# Reshaping an antibody against a bacterial HMA domain

A lone histidine, set between two cysteines, marks one end of the site on our target, the HMA domain of a bacterial HMA domain-containing protein. From there the site runs across helices bearing asparagines and glutamates. The binder is an antibody Fv. All structures here are predicted, and every effect on binding is judged from their computed interfaces rather than measured.

Target: MAKDTFSIPNISCGHCVNTIKNELSELEGIKSVEGSPEAKTVDVEWEAPANFDKIKDTLKEINFPAA

Starting antibody: VH: EVQLVESGGGLVQPGGSLRLSCAASGFPISTVLMNWVRQAPGKGLEWVGEILASHAGGTTHYAESVKGRFTISRDDSKNSLYLQMNSLKTEDTAVYYCARGQSRRLLKRGKGEEYHPWGQGTTVTVSS VL: DIVMTQTPLSLSVTPGQPASISCKSSQSFEDPPLKAYFNWVLQKPGQSPQRLIYEVSNRFSGVPDRFSGSGSGTDFTLKISRVEAEDVGVYYCMQFMGPPTFGQGTKLEIK

This is the structural model for those sequences.
């Protein structure tokens, strides 16, 4: 089980966080996603086949690139 | 094949209750955001509420017009979404649709409307 | 809440002629901009809604190229270059940056 916190400057509201959580949750291997619109972060827990690079690529794809 | 089928609509008196069902096939509903959207007769579309994917916490959010009266839930074993409607008012009269939330990831990968289904709708009439 | 205002609310078009529908939002977000979460939706008579355009100008798969979208900031436009009989229905703009909201709809009819 891997985990990390992603800083996402493009988060502007609570519904942005919900969008990110939903998009990441569709990736195989994601175990939890929690976010803070105030801190502009998401905390992700995952295992294979998900990985750090896939999560970052997905965030970029959905227009919420990680810093 | 991805499909959503709503059921449970009917005629009910003001103050009454109904539970709508939305049976999903072709994808696990626990893995995606799901919406309820309604359309009053001769009116436009109105968002009712959502439930997030299980791994996103499975939380629900509602339009102010229904908050406290409507409850969204799902049953993963039946791959079904529910809308419990209590304290119904005449202004709740509408066709109710369930819909898979739009995924920007799928859209950027060329996955179109067939991956973002709407159901056919179920009619709720609240009338004395 | 972001209010989406459509004009016109009704449009009657001779087949083969162009049609244009405007949508104005009550506010726009800078980061990310509202355009990233802006769709056009069509509801044909007796059918469920279907999505036509995402991110202002991108057609969903299967949508004819006679449909085009444009706009930025708070002002967005859907154009149909040559209206066909199958295009009748009600067109909605929508946003999903915050709680999803829809325009009032524009009913397109053939005259």

Numbering is sequential along each chain. Antibody residues are marked VH or VL, and unmarked residues belong to the target. Each mutant is made from, and compared with, the incumbent, the best design so far.

## VH R105S+L106N

What happens when two CDR-H3 side chains become small and polar?

Prediction: The mutant scores level with the incumbent, which stays. VH Arg105 gives up a salt bridge to Glu26 and packing against Leu27 and Glu61, and neither new residue holds a contact. The antibody shifts position, which may offset the loss.

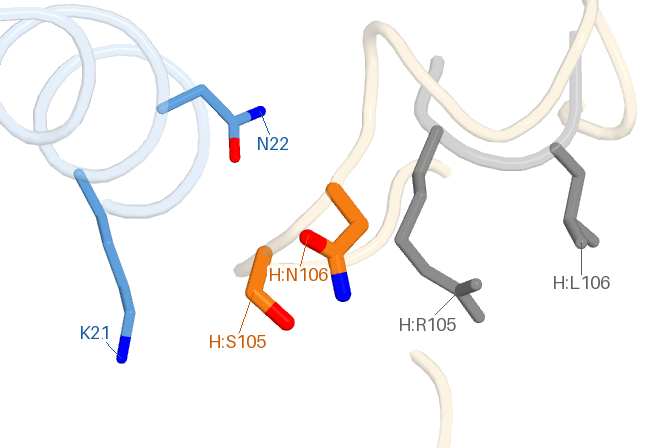
VH R105S+L106N near Lys21 and Asn22, with the old binder laid onto the new pose; old side chains are gray, new ones orange and target residues blue. Only one of the repeated predictions is pictured each time, with dashes for its possible hydrogen bonds; the discussion ignores those that don't recur across predictions.

## VH S103R+R109H

Does it matter where CDR-H3 carries its arginines?

Prediction: The pair is predicted to impair binding. It replaces VH Ser103, hydrogen-bonded to Glu23, and VH Arg109, salt-bridged to Glu61. No reliable complex emerges, so either substitution could be responsible.

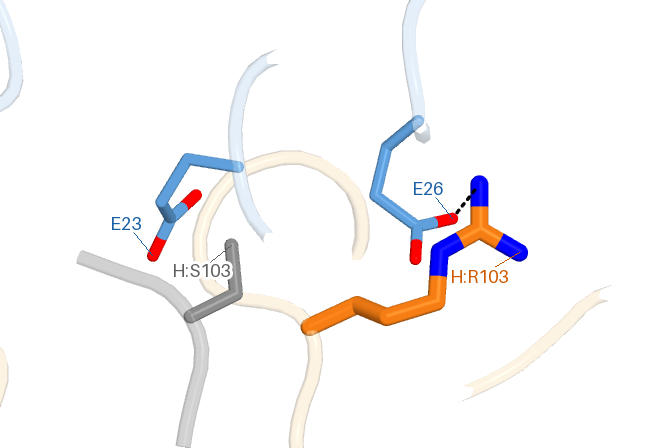
VH S103R beside Glu23 and Glu26.

## VH S103H+R104E

How do histidine and glutamate fare in this loop?

Prediction: They score below the incumbent, and the pose is uncertain. Both original residues hydrogen-bond to Glu23, VH Arg104 through its backbone while packing against Ile62. Glutamate may be repelled by this acidic surface, or histidine may need more room than serine.

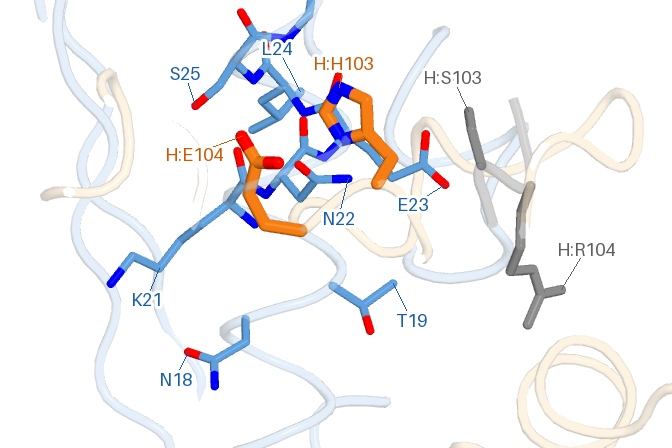
VH S103H+R104E laid onto the earlier pose, along the target stretch from Asn18 to Glu26.

## VH L52D+K108Y and VL D31S+P32N

What follows from changing CDR-H2, CDR-H3 and CDR-L1 together?

Prediction: The modelled interface is about as good as before, and nothing is adopted. Packing by VH Leu52 on Asn18 and VH Lys108 on Glu61 fades, while the VL positions make only glancing contacts. These interactions appear dispensable in this setting.

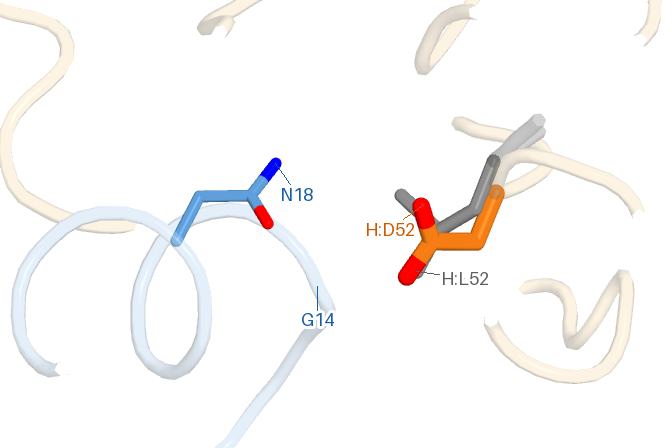
VH L52D near Gly14 and Asn18, with the old binder laid onto the new pose.

## VH L33F+G101K and VL A36Q+Y37F

Suppose three residues grow and a tyrosine loses its hydroxyl?

Prediction: The modelled interface improves, making this mutant the incumbent. Where leucine reached only Asn22, VH Phe33 lies across Asn18, Lys21 and Asn22, and its backbone bonds to Asn22. VH Lys101 also settles against Asn22.

VL Gln36 adds a hydrogen bond to the Ile62 backbone, and VL Phe37 keeps Phe64 while gaining Thr19. Fuller coverage of the helix plausibly explains the gain, though no single substitution can claim it.

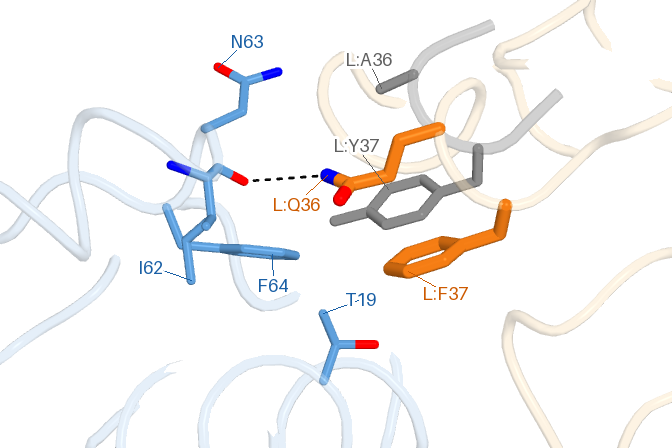
VL A36Q+Y37F with Thr19, Ile62, Asn63 and Phe64.

## VH R105S

What does this serine do alone, in the new background?

Prediction: It scores far below the incumbent. Without VH Arg105, which pairs with Glu26 and rests against Glu61, the antibody has no dependable placement. The earlier tolerance may have depended on the accompanying VH L106N or on the older background.

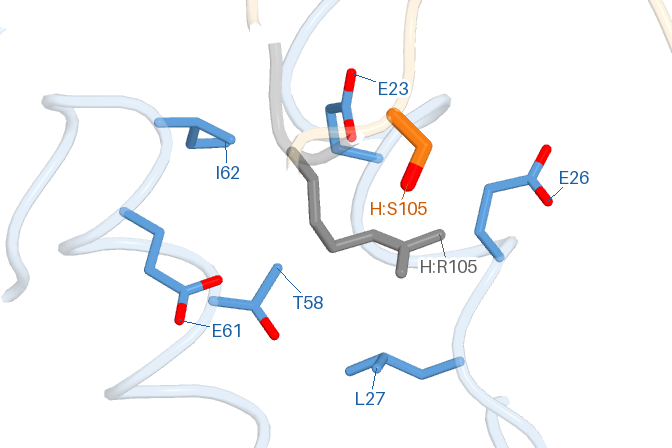
VH R105S among Glu23, Glu26, Leu27, Thr58, Glu61 and Ile62.

## VH F33D+H55P+K101D and VL F96N

How does the site respond to two aspartates, a proline and an asparagine?

Prediction: The set is predicted to impair binding severely, with no trustworthy pose. The aspartates replace VH Phe33 and VH Lys101, both packed against Asn22, and bring negative charge toward an acidic helix. That is a plausible cause, but VH His55, which contacts Ile30, Lys31 and Val33, changes too.

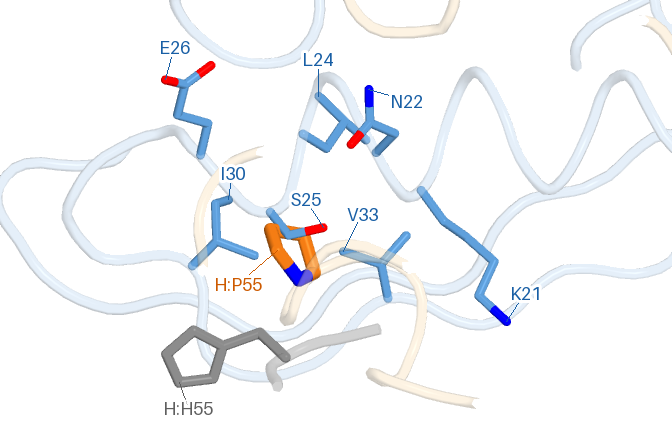
VH H55P laid onto the earlier pose, near Ser25, Ile30 and Val33.

## VH F33Y+G57R and VL Q36G+G98T

What if the ring gains a hydroxyl while glycines come and go?

Prediction: The modelled interface deteriorates sharply. VL Gln36 loses the amide that bonded to Ile62, VH Phe33 becomes more polar, and glycines near Glu34 and His15 acquire side chains. The complex is too uncertain to separate these effects.

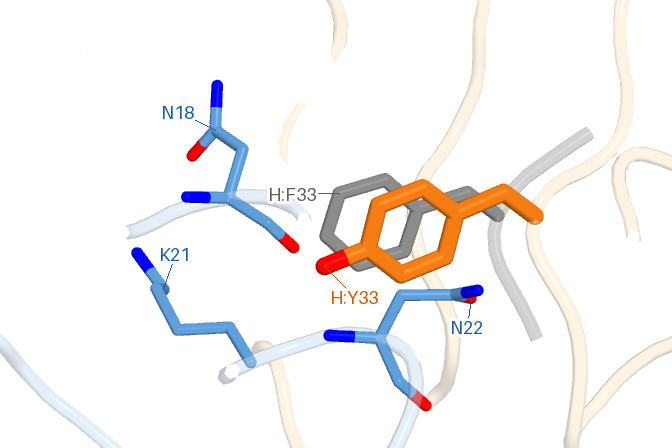
VH F33Y laid onto the earlier pose, beside Asn18, Lys21 and Asn22.

## VH T31N and VL G98L

What do asparagine in CDR-H1 and leucine in CDR-L3 bring?

Prediction: Together they score above the incumbent and are carried forward. VH Asn31 only brushes Glu26, where threonine packed, but VL Leu98 forms a backbone hydrogen bond to His15, which glycine merely grazed. VL Gln36 switches its bond to Thr19, and VH Arg104 takes up the Ile62 backbone. The benefit may lie in this wider rearrangement.

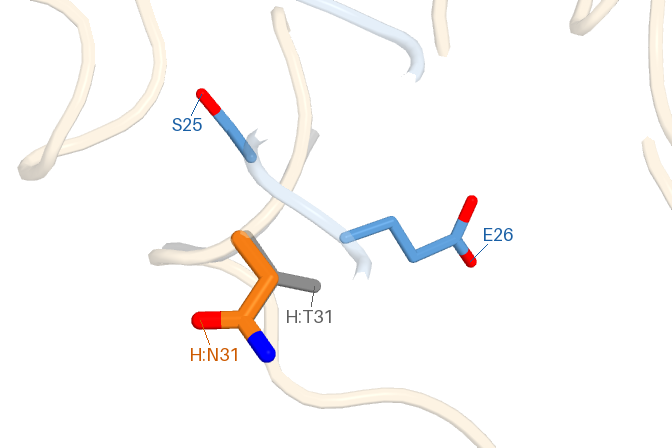
VH T31N beside Ser25 and Glu26.

## VH K101S

Can serine stand in for this lysine?

Prediction: This substitution is predicted to impair binding greatly. Contact with Asn22 disappears and the pose moves, pulling VH Val32 off Glu26 and VH Phe33 off Asn18 and Lys21. Lysine's long side chain seems to help seat CDR-H1 on the helix.

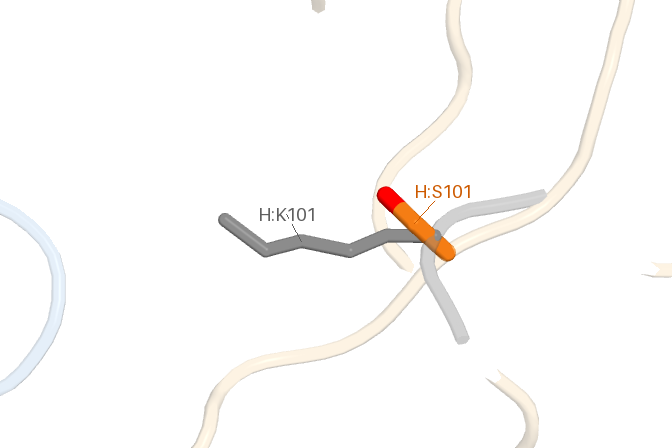
VH K101S, with the old binder laid onto the new pose and no target residue close enough to draw.

## VH H55P

What does proline do here by itself?

Prediction: It is predicted to improve binding and joins the incumbent. Histidine's hydrogen bonds to the Ile30 and Lys31 backbone go, but VH Pro55 nestles against Ser25 and Ile30 and keeps the main-chain bond with Val33. VH Asn31 gains bonds to the backbone of Ser25 and Glu26.

A compact, rigid ring may let both loops settle. The earlier mutant containing this proline therefore probably suffered from its other substitutions.

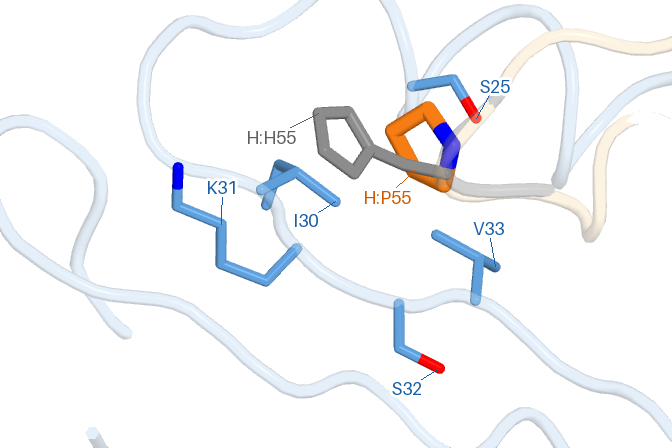
VH H55P with Ser25 and Ile30 through Val33.

## VH P55H+Q102L+K108N and VL P33I

And if histidine returns with three other substitutions?

Prediction: The mutant scores far below the incumbent. VH His55 recovers its old bonds, while VH Asn31 loses its new ones. VH Asn108 holds the Glu61 backbone but misses Asn63, and VL Ile33 holds Phe64 but misses Cys16. VH Leu102 preserves the backbone bond to Asn22. Several modest losses may add up.

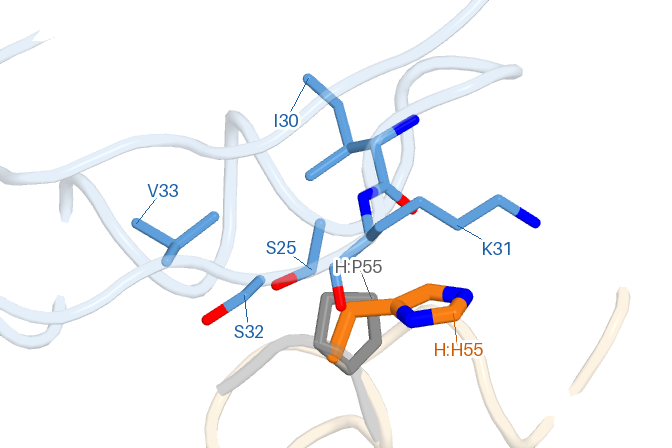
VH P55H with Ser25 and Ile30 through Val33.

## VH P55N and VL Q36T

How do two small polar residues compare?

Prediction: The modelled interface deteriorates. VH Asn55 bonds to the backbone of Ser25 and Ile30, yet VH Asn31 again loses its hold. VL Thr36, apparently too short, gives up glutamine's contact with Thr19. New hydrogen bonds in one place need not repay losses elsewhere.

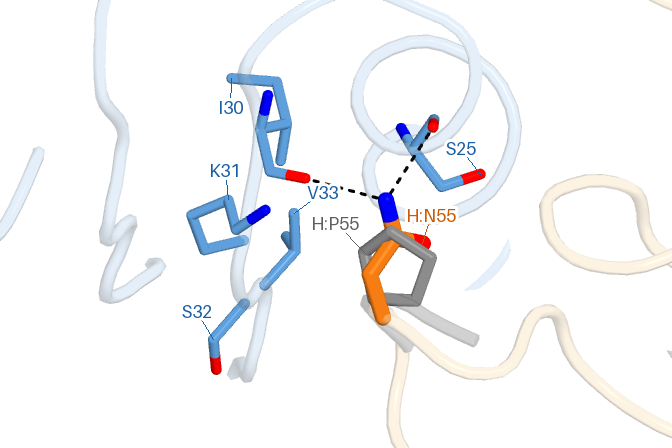
VH P55N with Ser25 and Ile30 through Val33.

## VH A53S+K108R+K111N and VL L98G

What comes of replacing two lysines, adding a hydroxyl and restoring a glycine?

Prediction: The combination is predicted to impair binding substantially. VH Arg108 lacks lysine's bonds to Glu61 and Asn63, and VL Gly98 loses the bond to His15. In the shifted pose, VH Ser53 bonds to Ser25 and VH Arg105 gains salt bridges, but CDR-H1 sheds hydrogen bonds, which may matter more.

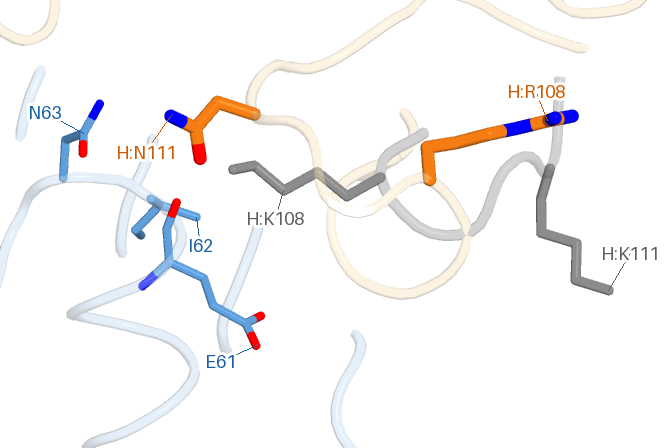
VH K108R+K111N near Glu61, Ile62 and Asn63, with the old binder laid onto the new pose.

## VH F33W

How does a larger aromatic ring fit?

Prediction: Tryptophan scores below phenylalanine. It still covers Asn18 and Asn22 but loses Lys21 and the backbone bond to Asn22. VH Lys101 also leaves Asn22, suggesting that the extra bulk disturbs neighbouring packing.

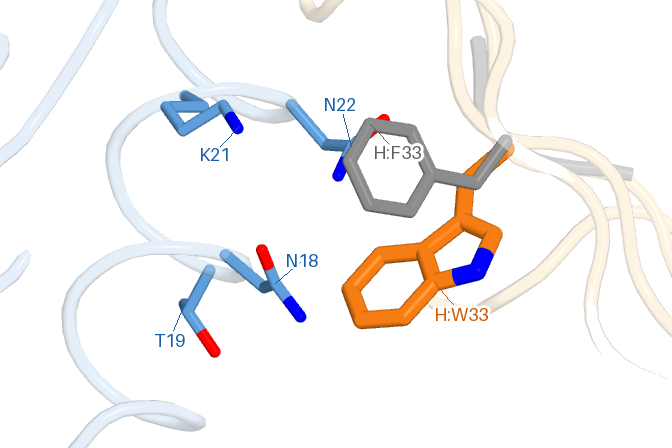
VH F33W beside Asn18, Thr19, Lys21 and Asn22.

## VH R104P+K108R and VL P33A+L98G

What if CDR-H3 takes a proline and a different arginine while VL side chains shrink?

Prediction: Computed binding is essentially unchanged, and the incumbent stays. VH Pro104 loses arginine's contacts with Thr19 and Ile62, VH Arg108 loses Asn63, and the VL substitutions loosen contact with His15, Cys16 and Phe64. A new salt bridge from VH Arg105 to Glu23 may compensate, but the contacts do not fully explain the tie.

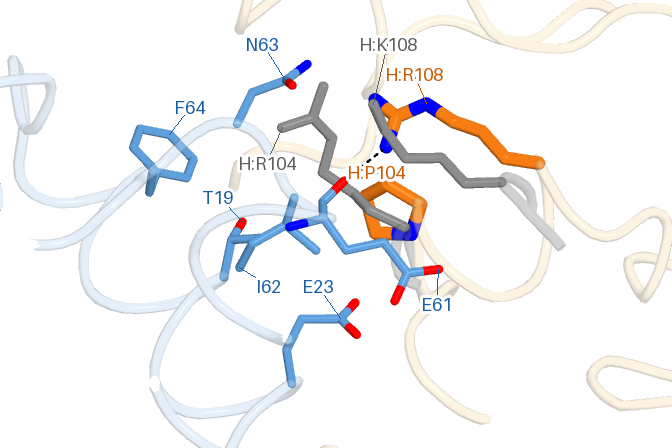
VH R104P+K108R with Thr19, Glu23 and Glu61 through Phe64.

## VH N31T+P55E+R104L and VL Q36G

Where does one substitution in each of four loops lead?

Prediction: The modelled interface deteriorates greatly. VH Thr31 lacks asparagine's bonds to Ser25 and Glu26, and VH Glu55 leans on Lys31 instead of Ser25 and Ile30. VH Leu104 retains Glu23 and Ile62, but both it and VL Gly36 lose Thr19. The cost may well be shared.

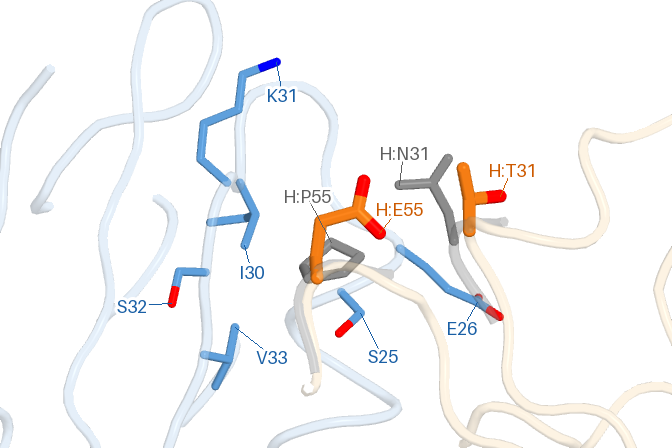
VH N31T+P55E with Ser25, Glu26 and Ile30 through Val33.

## The design and its target

The best design overall is the incumbent established by VH H55P. It carries VH T31N+L33F+H55P+G101K and VL A36Q+Y37F+G98L, scores far above the start, and has a confidently predicted interface.

Final antibody: VH: EVQLVESGGGLVQPGGSLRLSCAASGFPISNVFMNWVRQAPGKGLEWVGEILASPAGGTTHYAESVKGRFTISRDDSKNSLYLQMNSLKTEDTAVYYCARKQSRRLLKRGKGEEYHPWGQGTTVTVSS VL: DIVMTQTPLSLSVTPGQPASISCKSSQSFEDPPLKQFFNWVLQKPGQSPQRLIYEVSNRFSGVPDRFSGSGSGTDFTLKISRVEAEDVGVYYCMQFMLPPTFGQGTKLEIK

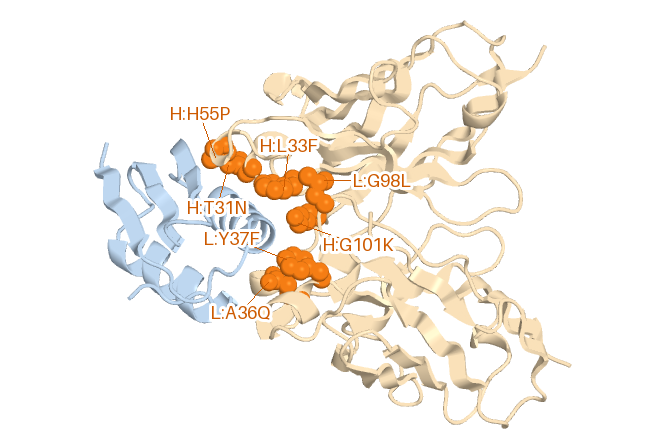
The whole final complex, target pale blue and binder pale orange, with side chains that differ from the start as orange spheres.

What, then, does this target want? The predictions favor close packing around Asn22, with phenylalanine at VH 33 and a long lysine at VH 101. They favor a positive CDR-H3 facing Glu23, Glu26 and Glu61, notably arginine at VH 105, and a compact proline at VH 55 against Ser25 and Ile30. Single substitutions support each of these four choices.

The evidence is less direct for the hydrogen-bonding side chains of VH Asn31, VH Ser103 and VL Gln36, and for VL Phe37 and VL Leu98 beside His15, since these positions change only in combination.

The predictions argue against trimming VH 101 or VH 105 to serine in this interface, enlarging VH 33 to tryptophan and, more tentatively, placing acids against the glutamate-bearing helix. They favor side chains that fit locally while leaving the neighbouring loops seated.